The target is an AXH domain-containing protein from the Parcubacteria group.

Target sequence: MTKRYKVRSKVVLWPGEQGAWHFAYVDKKQSALIRERYKGPRRGFGGIRVAVTLGKTKWETSIFPHKLSGTYLLPLKASIRRAEGIGADDTITFTLDIS

Starting minibinder sequence: NQEEKDQKALAALAEADGDIGTGYHAIQVALFITKDALVIAKKEGLSLEEVGEANLKEIIREIDKVYPDHPEIKELLVREAKRYIKRTIERLNQ

Predicted starting complex, target first:
Amino acid sequence: MTKRYKVRSKVVLWPGEQGAWHFAYVDKKQSALIRERYKGPRRGFGGIRVAVTLGKTKWETSIFPHKLSGTYLLPLKASIRRAEGIGADDTITFTLDIS
Amino acid sequence: NQEEKDQKALAALAEADGDIGTGYHAIQVALFITKDALVIAKKEGLSLEEVGEANLKEIIREIDKVYPDHPEIKELLVREAKRYIKRTIERLNQ
């Protein structure tokens, strides 16, 4: 059964060597629910496959655990950011569908 | 130079569909977590070199699992991980 999570989060920038990596945190409360409810396979680095809806864009990717903060991280690749007009420090709302 | 070529390849890798692209996103997360571990190690007076090497070994192990049939991607990501960790340690020692 697919579970749906609606997340409101700020886009954060992590410095890479010649550019910035863009991510959005899944808040601690919803991250705990995802961790508790998800019984499927884990991909590399504990990744969980998700279908993401953000604005008009829908794509599949993985979220990855950030153990120290108790959150999951959603990567925001450049093509999605261009399509949605998203930059660092923007507050975004997205939906994760997790099977 | 090699770093400039690598950064072009990494940018393309980040945009790739499926497991090829999400594998690199996983590496980005792992490197950020390694940075957090190094910051904590610095505060606690632990060896940055030992913490960095332990985290690098785990990252290389995961790269091998994610990209078993892509030796060029594995080499690219191992170089990136080594560069990132080395420079993080250098910055923390400034």

Every structure described here, and every gain, loss or tie in binding, is a computational estimate rather than a measurement.

## Step 1: E15Y

In the binder's first helix, E15 rested against target K77 and A78, and hydrogen-bonded to S79 and to the backbone of A78 and S79. I'd call E15Y a loser for predicted binding, by a wide margin.

The tyrosine found no lasting contact with the target. A carboxylate suits backbone NH groups exposed at the start of a helix, and a bulky ring probably could not take over that role. The starting design remained the baseline.

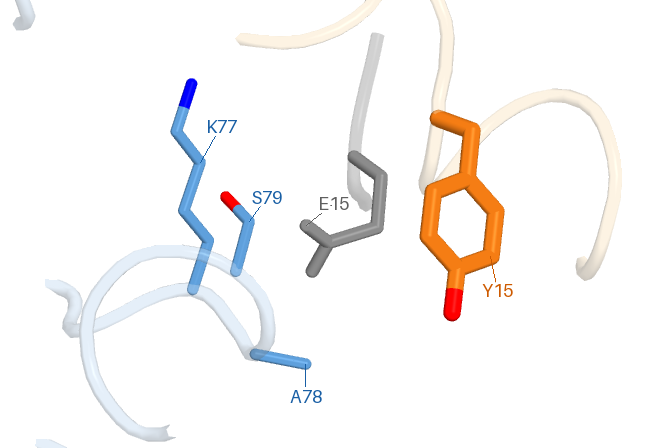
E15Y, with the old side chain in gray, the new one in orange, and target K77, A78 and S79 in blue. These views use one predicted model apiece and draw its polar contacts as dashes; a bond that most other predictions lack is treated as absent in the text.

## Step 2: D17K

D17, in a binder loop, only grazed target K77. The predicted effect of D17K on binding was strongly negative.

The lysine held no steady contact. Although the old contact was slight, reversing the charge likely turned an attraction to K77 into a repulsion.

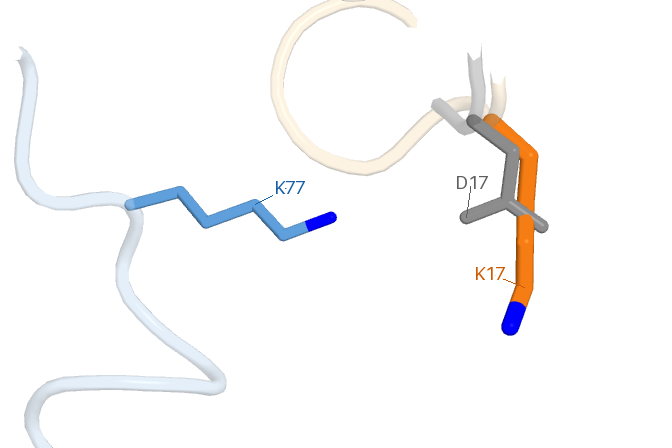
D17K beside target K77.

## Step 3: Q28L

Q28, in the binder's second helix, lay against target W21 and F23. Q28L: a much worse binder, by prediction.

Leucine kept W21 but lost F23. Binder L31 and Y84 also came away from W21, while A14 met it. Leucine might seem a natural partner for aromatic rings, but glutamine's longer reach or polar tip apparently fitted better.

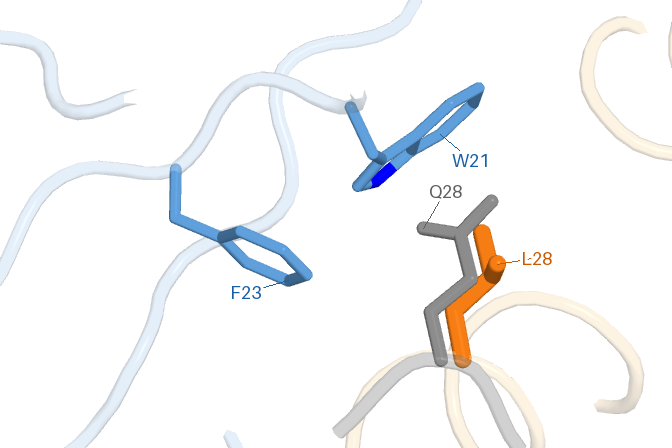
Q28L with target W21 and F23.

## Step 4: D19L

Early in the second helix, binder D19 formed a salt bridge with target R43. The binder carrying D19L was predicted to underperform the baseline.

Leucine merely brushed target R43 and R49. Some packing appeared elsewhere, but binder D36 lost its hydrogen bond to target H66. An acid is probably a better neighbor for these arginines than a hydrocarbon.

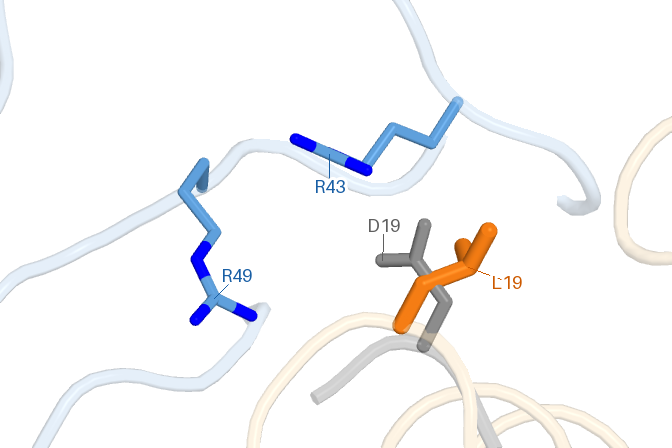
D19L near target R43 and R49.

## Step 5: A26I

The small A26, in the binder's second helix, was tucked against target F45 and F64. I'd call A26I a heavy loser for modelled binding.

Isoleucine made only glancing contact with target R43 and F64. The binder shifted on the target, and its E15 lost contacts with K77 and A78. The likely cause was crowding, with a branched side chain forced into space suited to a methyl group.

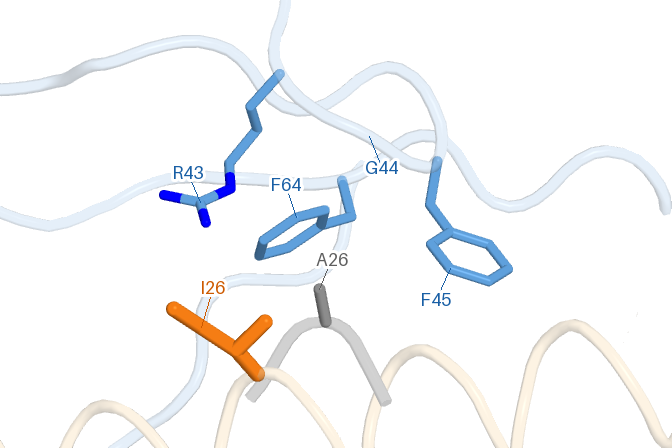
A26I among target R43, G44, F45 and F64.

## Step 6: Q7M

Q7, in the binder's first helix, leaned on target Q18. The computed effect of Q7M on binding was neutral.

Methionine touched the same loop residue, suggesting that this contact did not need an amide. The baseline kept Q7.

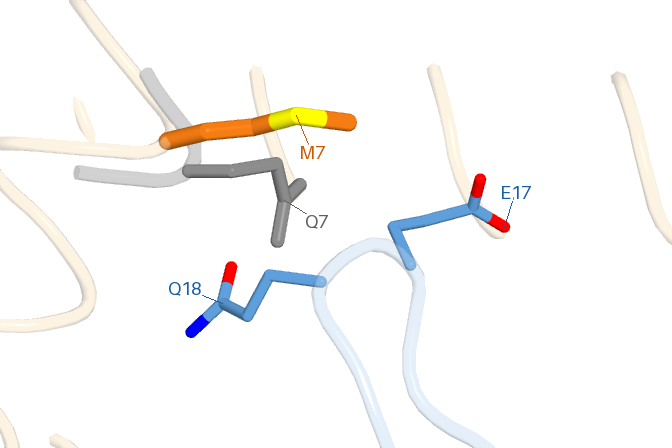
Q7M alongside target E17 and Q18.

## Step 7: H25M

From the second helix, binder H25 pressed against target P75 and K77. H25M: a far weaker binder in the prediction.

Methionine held on to P75 but not K77, and binder E15 again lost contacts with target K77 and A78. New packing on the target's tryptophans did not make up for it. The flat, polar histidine ring may have helped seat the binder where E15 could engage.

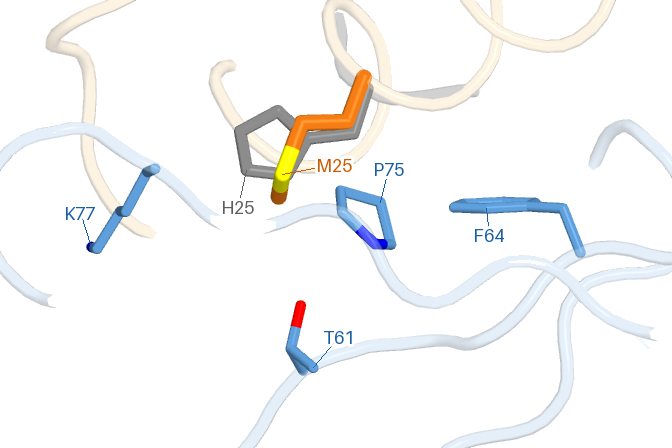
H25M with target T61, F64, P75 and K77.

## Step 8: F32I

F32, farther along the binder's second helix, contacted target W14 and H66. With F32I, the binder outperformed the baseline in predicted binding.

Isoleucine gave up H66 and nestled among target W14, W21 and F23, while binder H25 picked up target F64. A compact, branched hydrophobe seemingly fitted this aromatic cluster better than another ring did. F32I became part of the baseline.

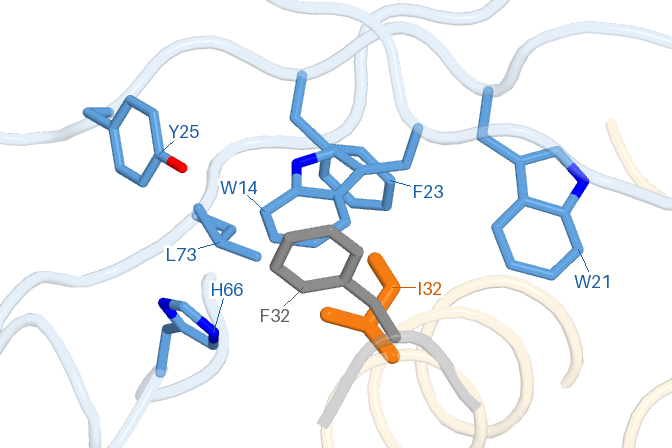
F32I amid target W14, W21, F23, Y25, H66 and L73.

## Step 9: Q28L

With I32 in place, binder Q28 rested on target W21 alone. I'd call Q28L a big loser for predicted binding on this background too.

Leucine also touched W21, so the contacts don't explain the drop. Taken with step 3, it suggests that glutamine offered more than a contact with F23.

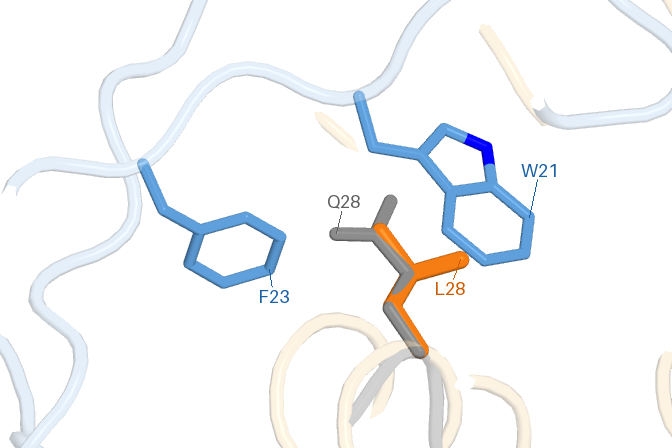
Q28L next to target W21 and F23.

## Step 10: I33N

I33, in the binder's second helix, only skimmed target P65 and H66. The modelled effect of I33N on binding was positive.

Asparagine hydrogen-bonded to the backbone of target P65 and K67 and lay against H66 and K67. Among other changes, binder E62 gained a hydrogen bond to the backbone of target F45, while D19 lost its bridge to target R43. The amide probably satisfied backbone groups that isoleucine could not. I33N joined F32I in the baseline.

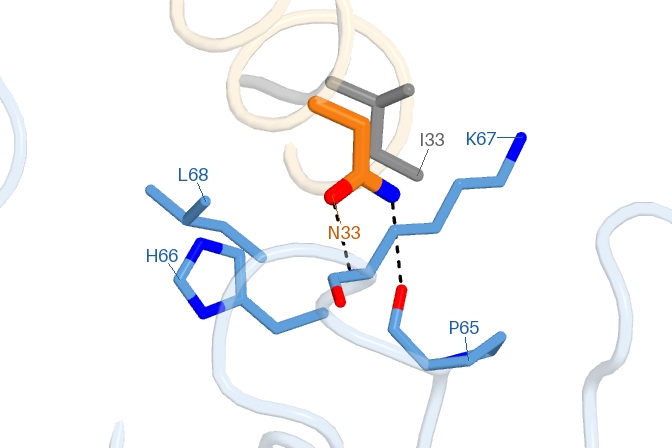
I33N beside target P65, H66, K67 and L68.

## Step 11: I59N

In the binder's third helix, I59 sat against target F45. I59N: no real change in expected binding.

Asparagine scarcely reached F45, and contact with target G44 passed from binder K65 to V66. Other binder residues surrounded F45, which may have made this one dispensable. The baseline kept I59.

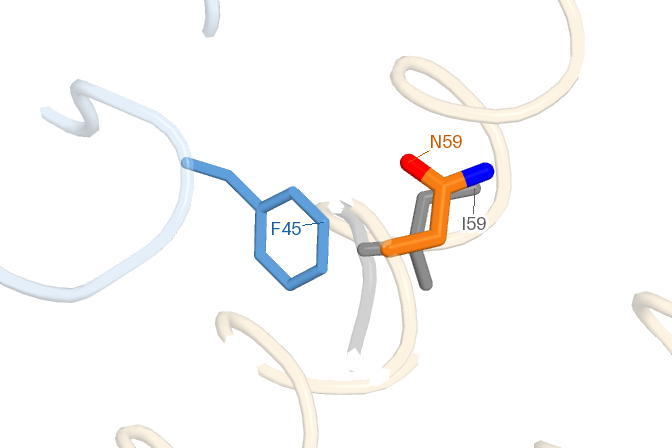
I59N and target F45.

## Step 12: V66F

Binder V66, also in the third helix, was another neighbor of target F45. The V66F variant roughly matched the baseline in predicted binding.

Phenylalanine settled on target G44 instead. Binder D19 regained target R43 and E58 reached F45, but A26 lost its packing on F45 and E62 its hydrogen bond there. The gains and losses plausibly cancelled, and V66 stayed.

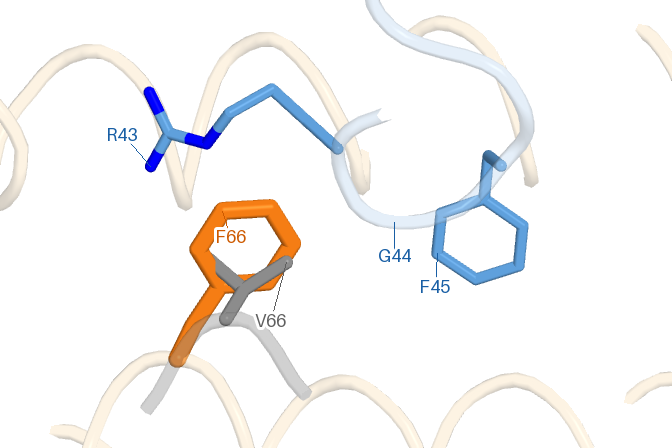
V66F by target R43, G44 and F45.

## Step 13: Q7E

Back in the first helix, binder Q7 still lay against target Q18. I'd call Q7E neutral for computed binding.

Glutamate kept that contact and added a hydrogen bond to Q18. Competition from water, or the like charge of target E17 nearby, may have offset the benefit. The mutation was not kept.

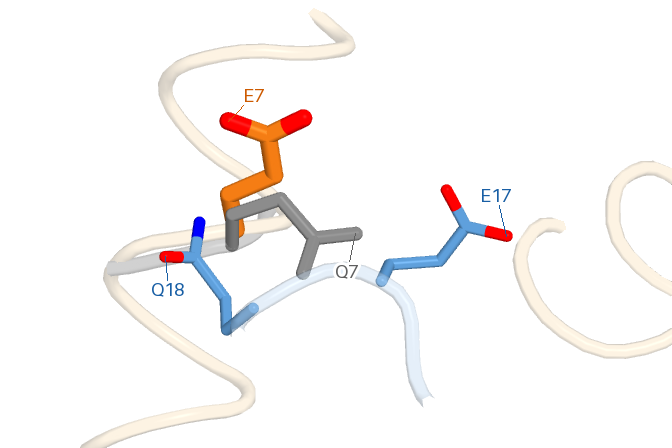
Q7E near target E17 and Q18.

## Step 14: K35H

K35, in the binder's second helix, made only faint contact with target P15. The predicted effect of K35H on binding was neutral.

Histidine had no stable partner on the target. Elsewhere, polar contacts formed with target Q18 and R43 while some with F45 disappeared. Position 35 itself seemed to contribute little, and the lysine stayed.

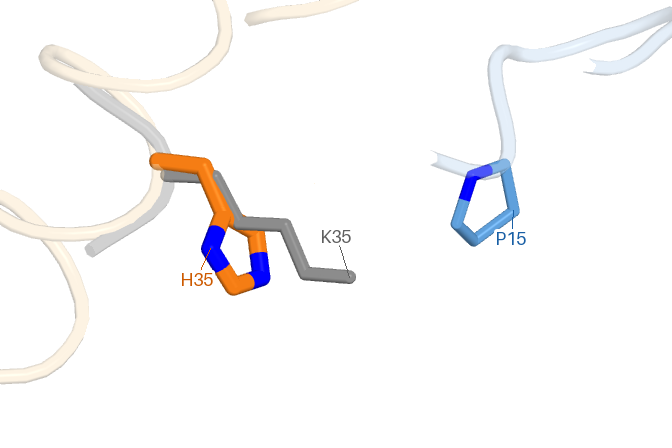
K35H with target P15.

## Step 15: D36N

Late in the second helix, binder D36 hydrogen-bonded to target H66 and touched L68. D36N: essentially no change in modelled binding.

Asparagine preserved both interactions, so shape and hydrogen bonding probably mattered more here than charge. The baseline retained D36.

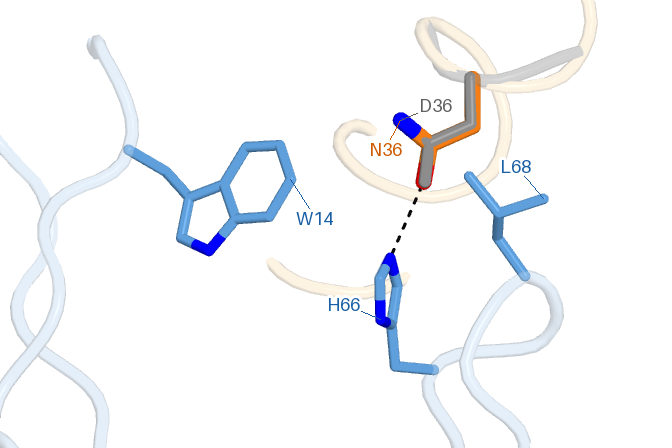
D36N with target W14, H66 and L68.

## Step 16: R91K

R91, in the binder's fourth helix, was just within reach of target E17. The binder carrying R91K was predicted to tie with the baseline.

Lysine kept the positive charge but made no persistent contact. There was apparently little to lose, and R91 remained.

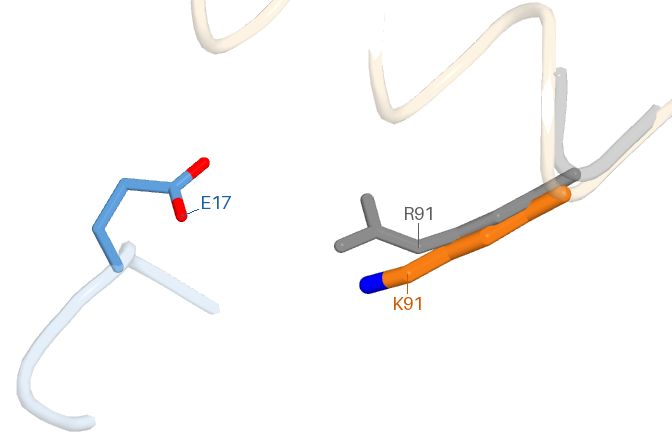
R91K near target E17.

## Step 17: Q7M

Binder Q7, which rested on target Q18, was changed to methionine again, now alongside F32I/I33N. I'd call Q7M neutral for predicted binding here as well.

Methionine kept the Q18 contact, as glutamate had. The position seemed indifferent to polarity among side chains of similar length, and the baseline was unchanged.

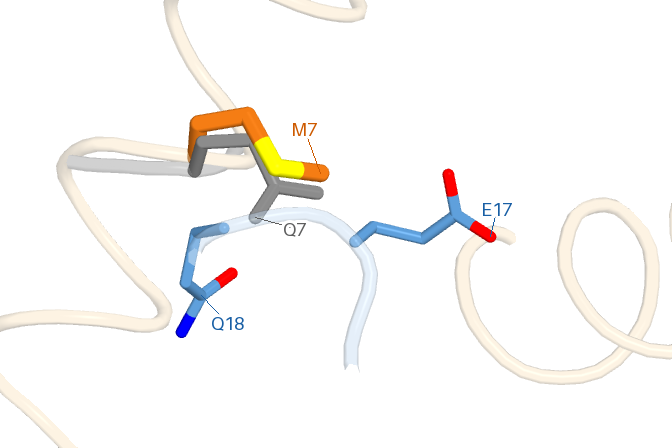
Q7M beside target E17 and Q18.

## Step 18: K65Q

In the third helix, binder K65 lay against target G44. The estimated effect of K65Q on binding was neutral.

Glutamine only brushed target R42, R43 and G44, and binder I63 slipped off target F45. Removing a positive charge near arginines may have balanced the looser packing. K65 stayed.

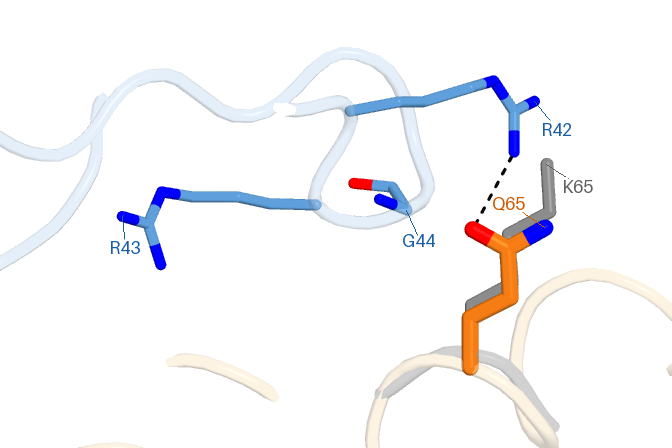
K65Q alongside target R42, R43 and G44.

## Step 19: R91H

Binder R91, with its marginal contact from the fourth helix to target E17, was changed to histidine. R91H: no appreciable change in predicted binding.

Like lysine, histidine did not engage the target, consistent with a peripheral position. The bridge from binder D19 to target R43 returned without evident benefit, and the mutation was left out.

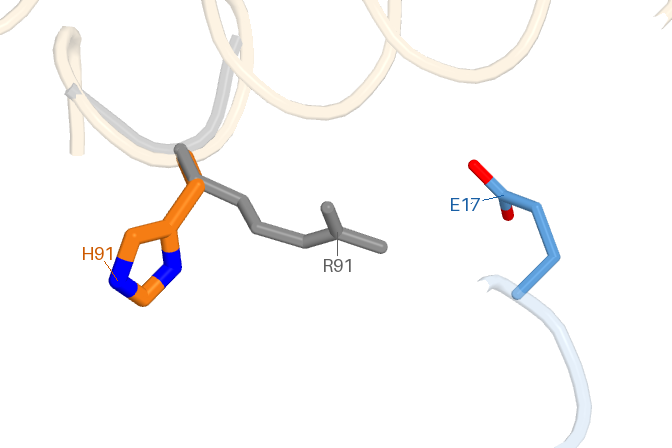
R91H and target E17.

## What this target wants

The best design was F32I/I33N, predicted to bind far better than the start, with a confidently modelled interface.

Final sequence: NQEEKDQKALAALAEADGDIGTGYHAIQVALINTKDALVIAKKEGLSLEEVGEANLKEIIREIDKVYPDHPEIKELLVREAKRYIKRTIERLNQ

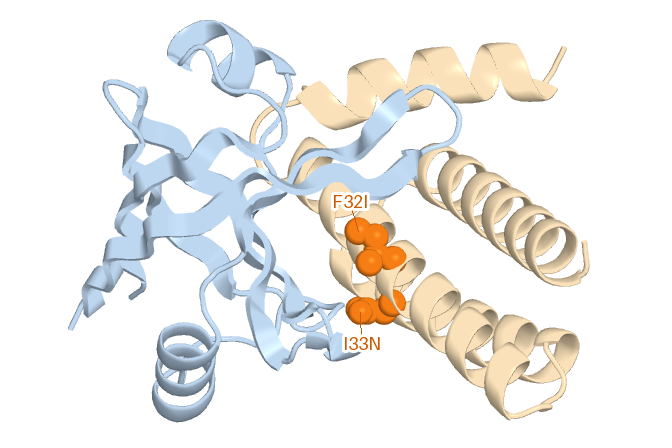
The whole final complex, with the target in pale blue, the binder in pale orange, and the F32I/I33N side chains as orange spheres.

The predictions favor a closely fitting second helix at the center of the interface. Binder position 32 did better with compact, branched isoleucine than with phenylalanine against target W14, W21 and F23. Position 33 preferred an amide able to hydrogen-bond to the target's backbone, and position 26 a small side chain against target F45 and F64. Glutamine at 28 and histidine at 25 were both strongly favored over the hydrophobic replacements tried. Binder I27, V29, A30 and L31 added nonpolar packing, though they were never varied.

Around that center, the predictions favor acids at binder positions 15, 17 and 19. In the final model, E15 hydrogen-bonded to target A78 and S79, D17 paired with target K77, and D19 paired with target R49 rather than R43. Binder position 36 accepted either an acid or an amide facing target H66, while positions 7, 35, 59, 65, 66 and 91 tolerated the mutations tried without gaining from them.

The changes to avoid, on these predictions, are bulk at binder position 26, a positive charge at 17, and hydrophobic swaps at 15, 19, 25 or 28. Even on a target surface this rich in aromatic rings, making a polar residue greasier never improved predicted binding.